The starting design is a 94-residue minibinder that sits against small ribosomal subunit protein eS7 from Spodoptera frugiperda.

Target sequence: MSTKIIKASAAEPDVFETSISQALVELETNSDLKAQLRELYITKAKEIELHNKKSIIIYVPMPKLKAFQKIQIRLVRELEKKFSGKHVVFIGDRKILPKPSHKTRVANKQKRPRSRTLTSVYDAILEDLVFPAEIVGKRIRIKLDGSQLIKVHLDKNQQTTIEHKVDTFQSVYKKLTGREVTFEFPEPYL

Starting binder sequence: GYYLEEFINILAEINREFYYRSKVLGIDIDYEEVFRKIMRRLRALKATIIRDGLILRVRLPLSDGSYEYWRIEMHPDDKEKGRKAYDLDIEDLN

Predicted complex (target, then binder):
């Protein structure tokens, strides 16, 4: 009841994170989401800005991600009303484990889970960003100078729900991963 | 795919080499040489490759005995006064 943020580190929440936590406490107390929010909490929150548009990134514990997703459309709506003019996205808080090197290989009984590789985390971030849309395809362009552009194909059925946020998804993904991404809603079959 | 980052890095490295040859050394790009270098690098990873024009269909073995399937397509481009350029598209087929 008193807070909705538990940082994964020993750090204290900053002023912005506290404001997000307080907004969630108010939604739990003053809305019909009380039962759904009772055991939910976030691990951190960030604000980013691109092209004079501010976006809020809310990180949730992986065990709670599905529970957040069940009410995410409603949460996003309520938070965007409270923080007017800003888009809100929810992302699972994941760790990226370093790739074993030839020189620093870890003991054989400790294996890096596939879910914590760089590629898997970056793919999972895309899936979280575009929720409730699903990724139906992905094509990567390697330009002659060696840079890359990722084209993500989203299911057409969710176009009206999320299409107004695709610029936000591009900005957030670039900020979090350093990679360029674009989004399309292709017809399901040619 | 499991090897996506390594695959991307290999292709980006090849592209930067041809970019340097073209932009700095003035050696125009030979698309056939590009394909030969891509195929050499991928075969060193034990890949099986079938080429159809500008498309490479690549089968890459995994440690568990299964395979990853990839499509690489070259998009030639003549951006300035006939100097050759290209991009590569990579698609996971699994």
């Amino acid at each position: 009841m008193s807070t909705k943020i538990i940082k994964a580190s020993a750090a204290e929440p900053d002023v912005f994170e506290t404001s997000i936590s307080q907004a969630l406490v108010e939604l739990e107390t003053n809305s019909d989401l009380k039962a759904q929010l009772r055991e939910l909490y976030i691990t951190k929150a960030k604000e980013i800005e691109l092209h004079n548009k501010k976006s809020i990134i809310i990180y949730v514990p992986m065990p709670k991600l599905k529970a957040f997703q069940k009410i995410q459309i409603r949460l996003v709506r309520e938070l965007e009303k409270k923080f007017s003019g800003k888009h809100v996205v929810f992302i699972g808080d994941r760790k990226i484990l370093p790739k074993p090197s030839h020189k620093t290989r870890v003991a054989n009984k400790q294996k890096r889970p596939r879910s914590r590789t760089l590629t898997s985390v970056y793919d999972a971030i895309l899936e979280d960003l575009v929720f409730p849309a699903e990724i139906v395809g992905k094509r990567i362009r390697i330009k002659l100078d060696g840079s890359q552009l990722i084209k993500v194909h989203l299911d057409k059925n969710q176009q009206t729900t999320i299409e107004h946020k695709v610029d936000t998804f591009q900005s957030v993904y670039k900020k979090l991963t350093g990679r360029e991404v674009t989004f399309e809603f292709p017809e399901p079959y040619l | 795919g499991y090897y996506l980052e390594e695959f991307i890095n290999i292709l980006a490295e090849i592209n930067r080499e041809f970019y340097y040859r073209s932009k700095v050394l003035g050696i125009d790009i030979d698309y056939e040489e590009v394909f030969r270098k891509i195929m050499r690098r991928l075969r060193a990873l034990k890949a099986t490759i079938i080429r159809d024009g500008l498309i490479l269909r690549v089968r890459l073995p995994l440690s568990d005995g299964s395979y990853e399937y990839w499509r690489i397509e070259m998009h030639p481009d003549d951006k300035e006064k006939g100097r050759k350029a290209y991009d590569l598209d990579i698609e996971d087929l699994n």

The binder's fourth strand pairs with a target strand, its Leu88 and Ile90 making backbone hydrogen bonds with target Ile142 and Ile140. Its first helix lies alongside, reaching from target Thr119 to the loop around target Leu144. Every structure and outcome here reflects a computed view of the interface, and none has been measured. Each mutant is built on the running best and compared with it.

## Mutant 1: E5Q

Binder Glu5, in the first helix, forms a salt bridge with target Arg179. Given E5Q, the binder is predicted to bind less well, though with some doubt. Gln5 still hydrogen-bonds to Arg179, but a neutral amide is probably a weaker partner for arginine than a carboxylate. Binder Asp87 also loses its hydrogen bond to the backbone of target Leu144. Glu5 stays.

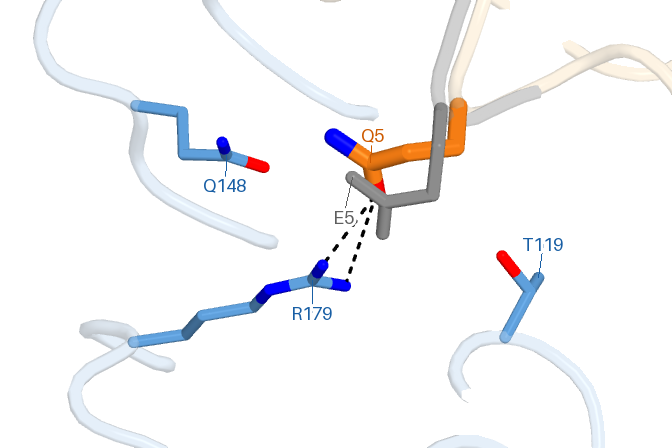
E5Q beside target Thr119, Gln148 and Arg179, with the old side chain gray, the new one orange and target residues blue. Each close-up shows one of several predicted models, with close polar atoms joined by dashes; the discussion ignores those that don't recur across predictions.

## Mutant 2: A12W and N15W

Further along the helix, Ala12 rests on target Gly146, while Asn15 hydrogen-bonds to the backbone of target Ile142 and Lys143 and touches Leu144. The prediction marks this pair as strongly affinity-reducing. The binder can no longer be placed reliably. Two indoles probably cannot fit so close to the target backbone, and the asparagine amide is gone too, but neither mutation can be singled out. Both are dropped.

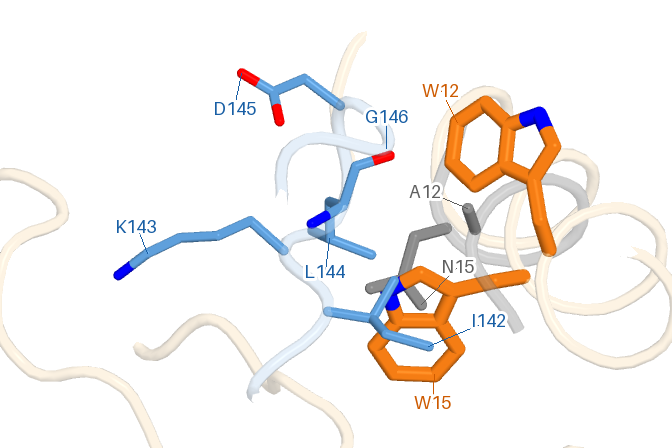
A12W and N15W with the target stretch from Ile142 to Gly146.

## Mutant 3: L88D

Binder Leu88 pairs through its backbone with target Ile142. Should the binder carry L88D, its affinity is expected to fall steeply. No dependable pose emerges. Aspartate could make the same backbone bond, so I suspect that a charged side chain with poor strand propensity unsettles the strand or its packing. Leu88 remains.

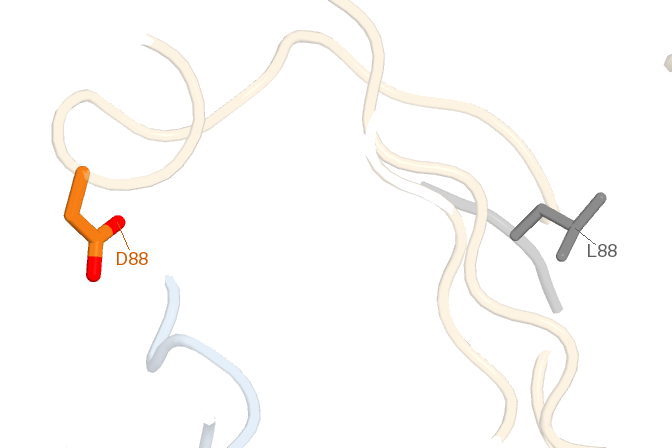
L88D, with the old binder superimposed on the new pose.

## Mutant 4: I90M

Binder Ile90 pairs with the backbone of target Ile140 and leans against Ile142. The modelled I90M complex holds about as tightly as the running best. Met90 keeps the backbone bond but loses the Ile142 contact, and a few helix contacts shift. Another hydrophobic side chain can apparently serve here, but with no gain, Ile90 stays.

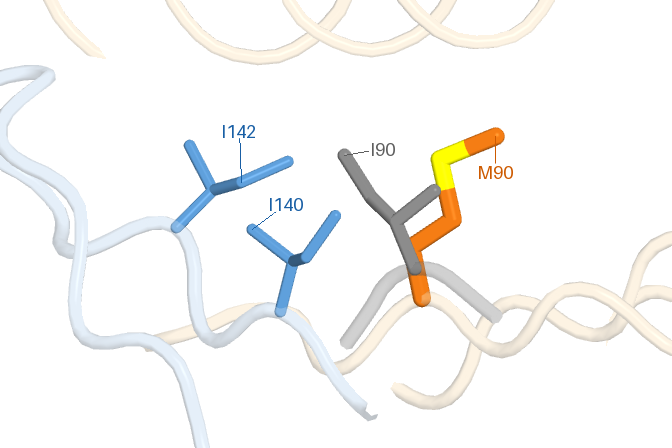
I90M next to target Ile140 and Ile142.

## Mutant 5: G1M

The binder's N-terminal Gly1 only grazes target Arg114 and Thr119. The model suggests that G1M leaves affinity about where it was. Met1 lies against Thr119 and makes backbone hydrogen bonds with target Thr117, Thr119 and Ser120, and binder Tyr2 gains contacts too. These bring no evident benefit, perhaps because ordering a loose terminus costs what it earns. The mutation is not kept.

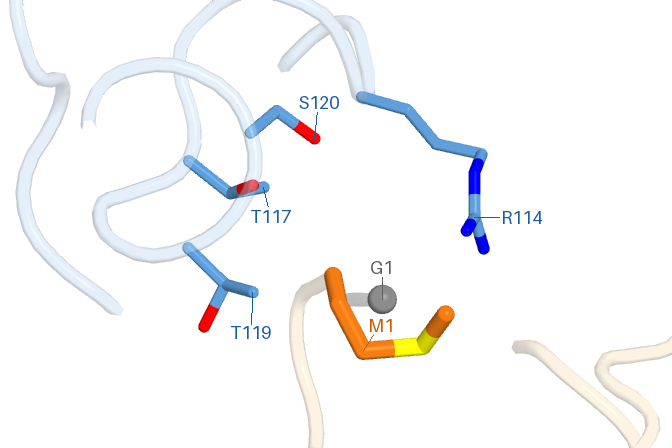
G1M near target Arg114, Thr117, Thr119 and Ser120, with the old binder overlaid on the new pose.

## Mutant 6: Y86F and I90L

On the pairing strand, binder Tyr86 contacts target Leu144, and Ile90 meets target Ile140 and Ile142. With both mutations, the binder is predicted to bind far worse. Its placement becomes uncertain, so contacts cannot explain the result. Losing the tyrosine hydroxyl, the strand-favoring beta branch of isoleucine, or both might be responsible. The pair is discarded.

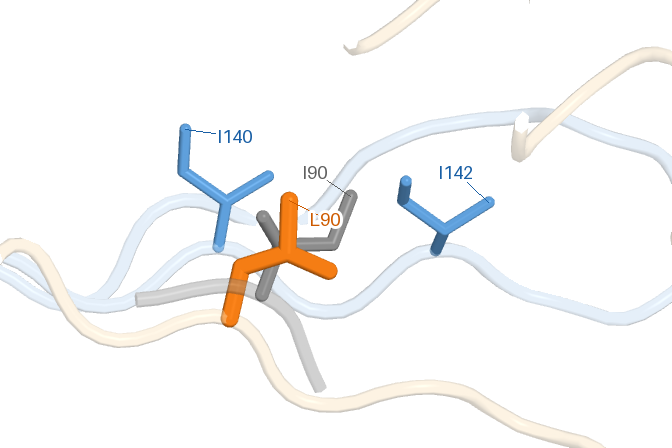
I90L, one of the two mutations, with target Ile140 and Ile142.

## Mutant 7: E5D

This mutation shortens binder Glu5, the partner of target Arg179, while keeping its charge. E5D is computed to be affinity-reducing. Asp5 retains the salt bridge and adds a hydrogen bond to target Thr119. Binder Tyr2 gains contacts, but Ile29 leaves target Leu144 and Asp87 leaves target Lys143. The shorter reach may pull the binder into a poorer seat. The starting design is still the running best.

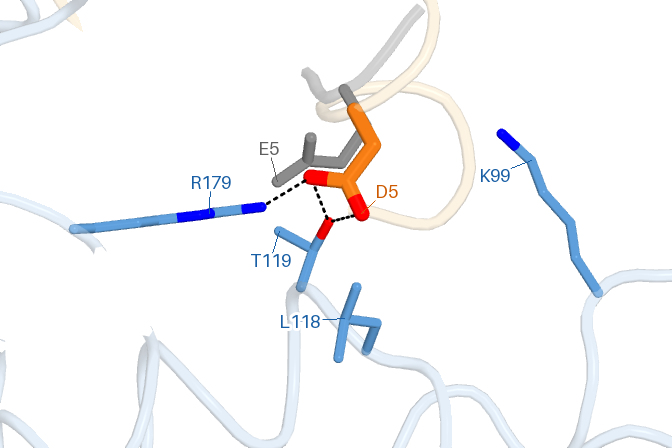
E5D among target Lys99, Leu118, Thr119 and Arg179.

## Mutant 8: D89E

Binder Asp89, on the pairing strand, touches target Arg139 and forms a salt bridge with Arg141. Should the binder carry D89E, its predicted affinity rises. Glu89 keeps those contacts, packs along Arg141 and adds a salt bridge to target Lys151. The extra methylene seems to carry the carboxylate further into this basic cluster. This mutant becomes the running best.

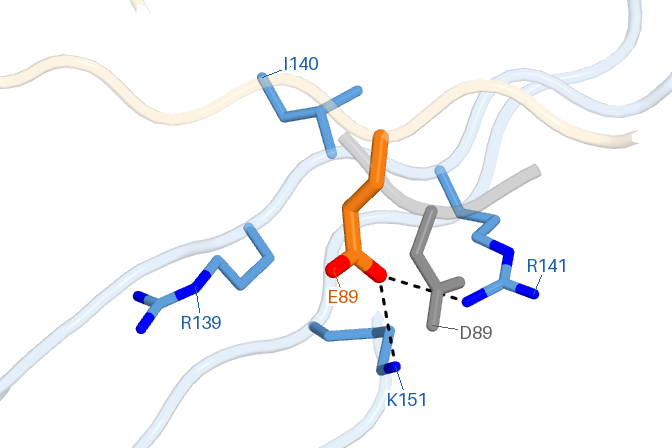
D89E with target Arg139, Ile140, Arg141 and Lys151.

## Mutant 9: L4E and I8V

In the running best, helix residues Leu4 and Ile8 both touch target Ile140, and Ile8 also reaches target Gln148. The modelled complex with both mutations is tighter than the running best. Glu4 lies against target Thr119 and Ile140 and forms a salt bridge with Lys138, although it also approaches the like-charged Asp123. Val8 covers target Ile140 and Ile142, while binder Glu5 loses its bridge to Arg179. The new ion pair, a snugger fit of the smaller valine, or both could explain the gain. Both are carried forward.

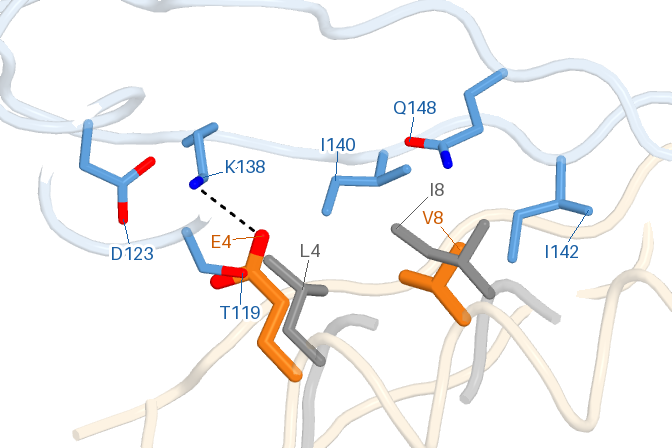
L4E and I8V facing target Thr119, Asp123, Lys138, Ile140, Ile142 and Gln148.

## Mutant 10: Y19D

Binder Tyr19, on the first helix, lies over target Leu144 and Asp145. The model puts affinity after Y19D at about its previous level. Asp19 still touches Leu144 but not Asp145, and binder Tyr2 and Tyr3 pick up contacts elsewhere. Either the ring contributes little or those contacts offset its loss. Tyr19 is retained.

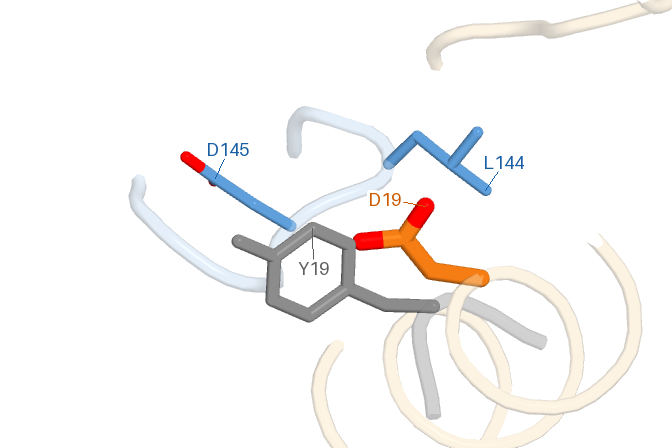
Y19D beside target Leu144 and Asp145.

## Mutant 11: I90Q

Binder Ile90 now both pairs with target Ile140 and packs against it. Given I90Q, the binder is expected to bind much more weakly, and no trustworthy pose is found. Methionine, of similar length, was tolerated in the starting design, so polarity beside a hydrophobic patch is the likelier problem. Hydrophobicity may not suffice, however, given the double mutant containing leucine. Ile90 stays.

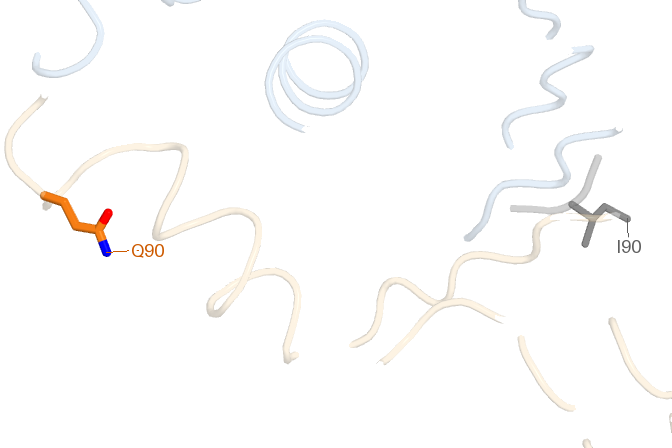
I90Q, with the old binder aligned to the new pose.

## Mutant 12: R16K

Binder Arg16, in the first helix, rests against target Asp145 and Gly146. In the prediction, R16K is essentially affinity-neutral. Lys16 keeps only the Gly146 contact, which suggests that brushing Asp145 is worth little. The running best is unchanged.

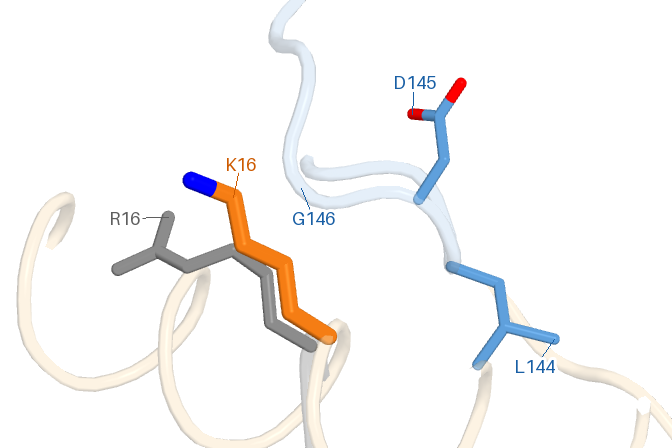
R16K by target Leu144, Asp145 and Gly146.

## Mutant 13: E4N and R16Q

Binder Glu4 bridges to target Lys138 and touches Thr119 and Ile140, while Arg16 meets target Asp145 and Gly146. The computed complex is slightly less tight than the running best. Asn4 merely skims Thr119, and Gln16 hydrogen-bonds to the Asp145 backbone while staying on Gly146. Binder Val8 comes away from target Ile140 and Ile142 as Tyr2 moves onto Ile140. The lost salt bridge and altered packing are plausible causes, but neither mutation is tested alone. Neither is kept.

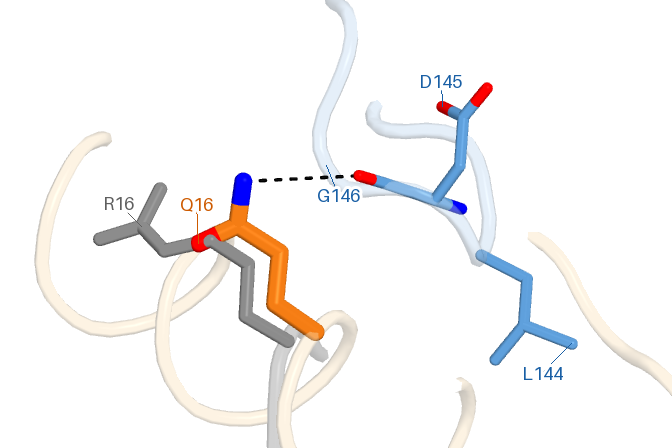
R16Q, one of the two mutations, with target Leu144, Asp145 and Gly146.

## Mutant 14: H75F

His75, on the binder's third strand, lies against target Arg141. The model suggests that H75F leaves affinity slightly higher than before. Phe75 has the same partner, and its larger, less polar ring may suit the arginine better. Elsewhere, binder Ile90 replaces Val8 against target Ile142, and binder Arg71 comes near the like-charged target Arg139, so the contacts give no clear explanation. H75F is kept.

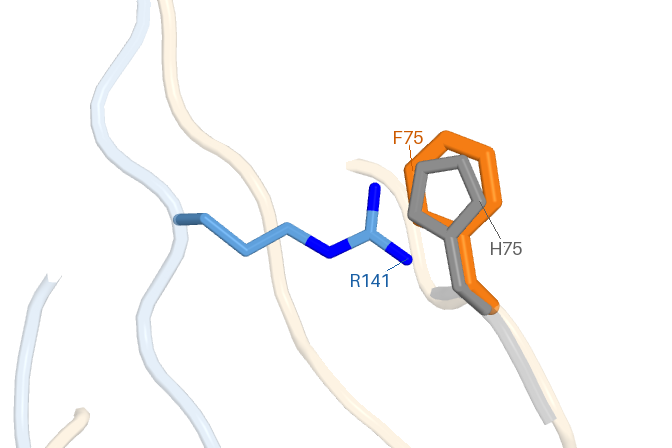
H75F against target Arg141.

## The final design and what the target wants

The overall best carries L4E, I8V, H75F and D89E. It is predicted to bind far better than the start, with a confidently modelled interface.

Final binder sequence: GYYEEEFVNILAEINREFYYRSKVLGIDIDYEEVFRKIMRRLRALKATIIRDGLILRVRLPLSDGSYEYWRIEMFPDDKEKGRKAYDLEIEDLN

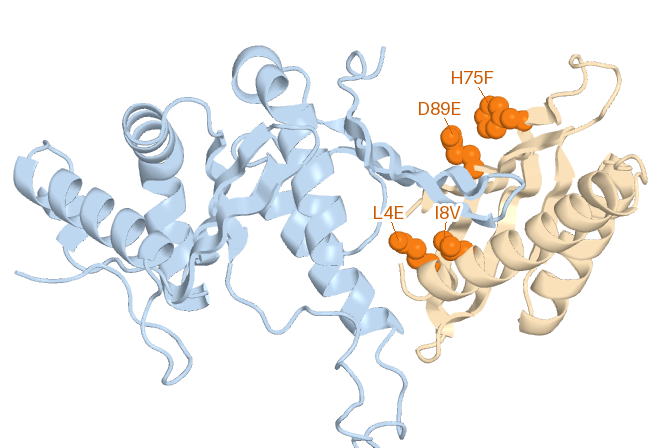
The whole final complex, with the target pale blue, the binder pale orange and side chains that differ from the start as orange spheres.

The predictions favor a binder strand paired with target Ile140 and Ile142, with leucine at binder position 88 and isoleucine or methionine at 90. They favor acidic side chains facing target Arg139, Arg141 and Lys151, especially the longer glutamate at 89, flanked by binder Asp87 and Glu91. Phenylalanine at 75 adds a little.

On the binder helix, they favor Glu4 together with Val8, near target Lys138 and Ile140. At position 5, glutamate is preferred to aspartate and probably glutamine, at least in the starting design. Small Ala12 and hydrogen-bonding Asn15 fit the target loop, whose Leu144 is also surrounded by binder Tyr19, Ile29 and Tyr86. The single mutations at 1, 16 and 19 make little difference, even where they add contacts.

The predictions argue most strongly against aspartate at 88, glutamine at 90, paired tryptophans at 12 and 15, and the seemingly conservative combination of Y86F and I90L.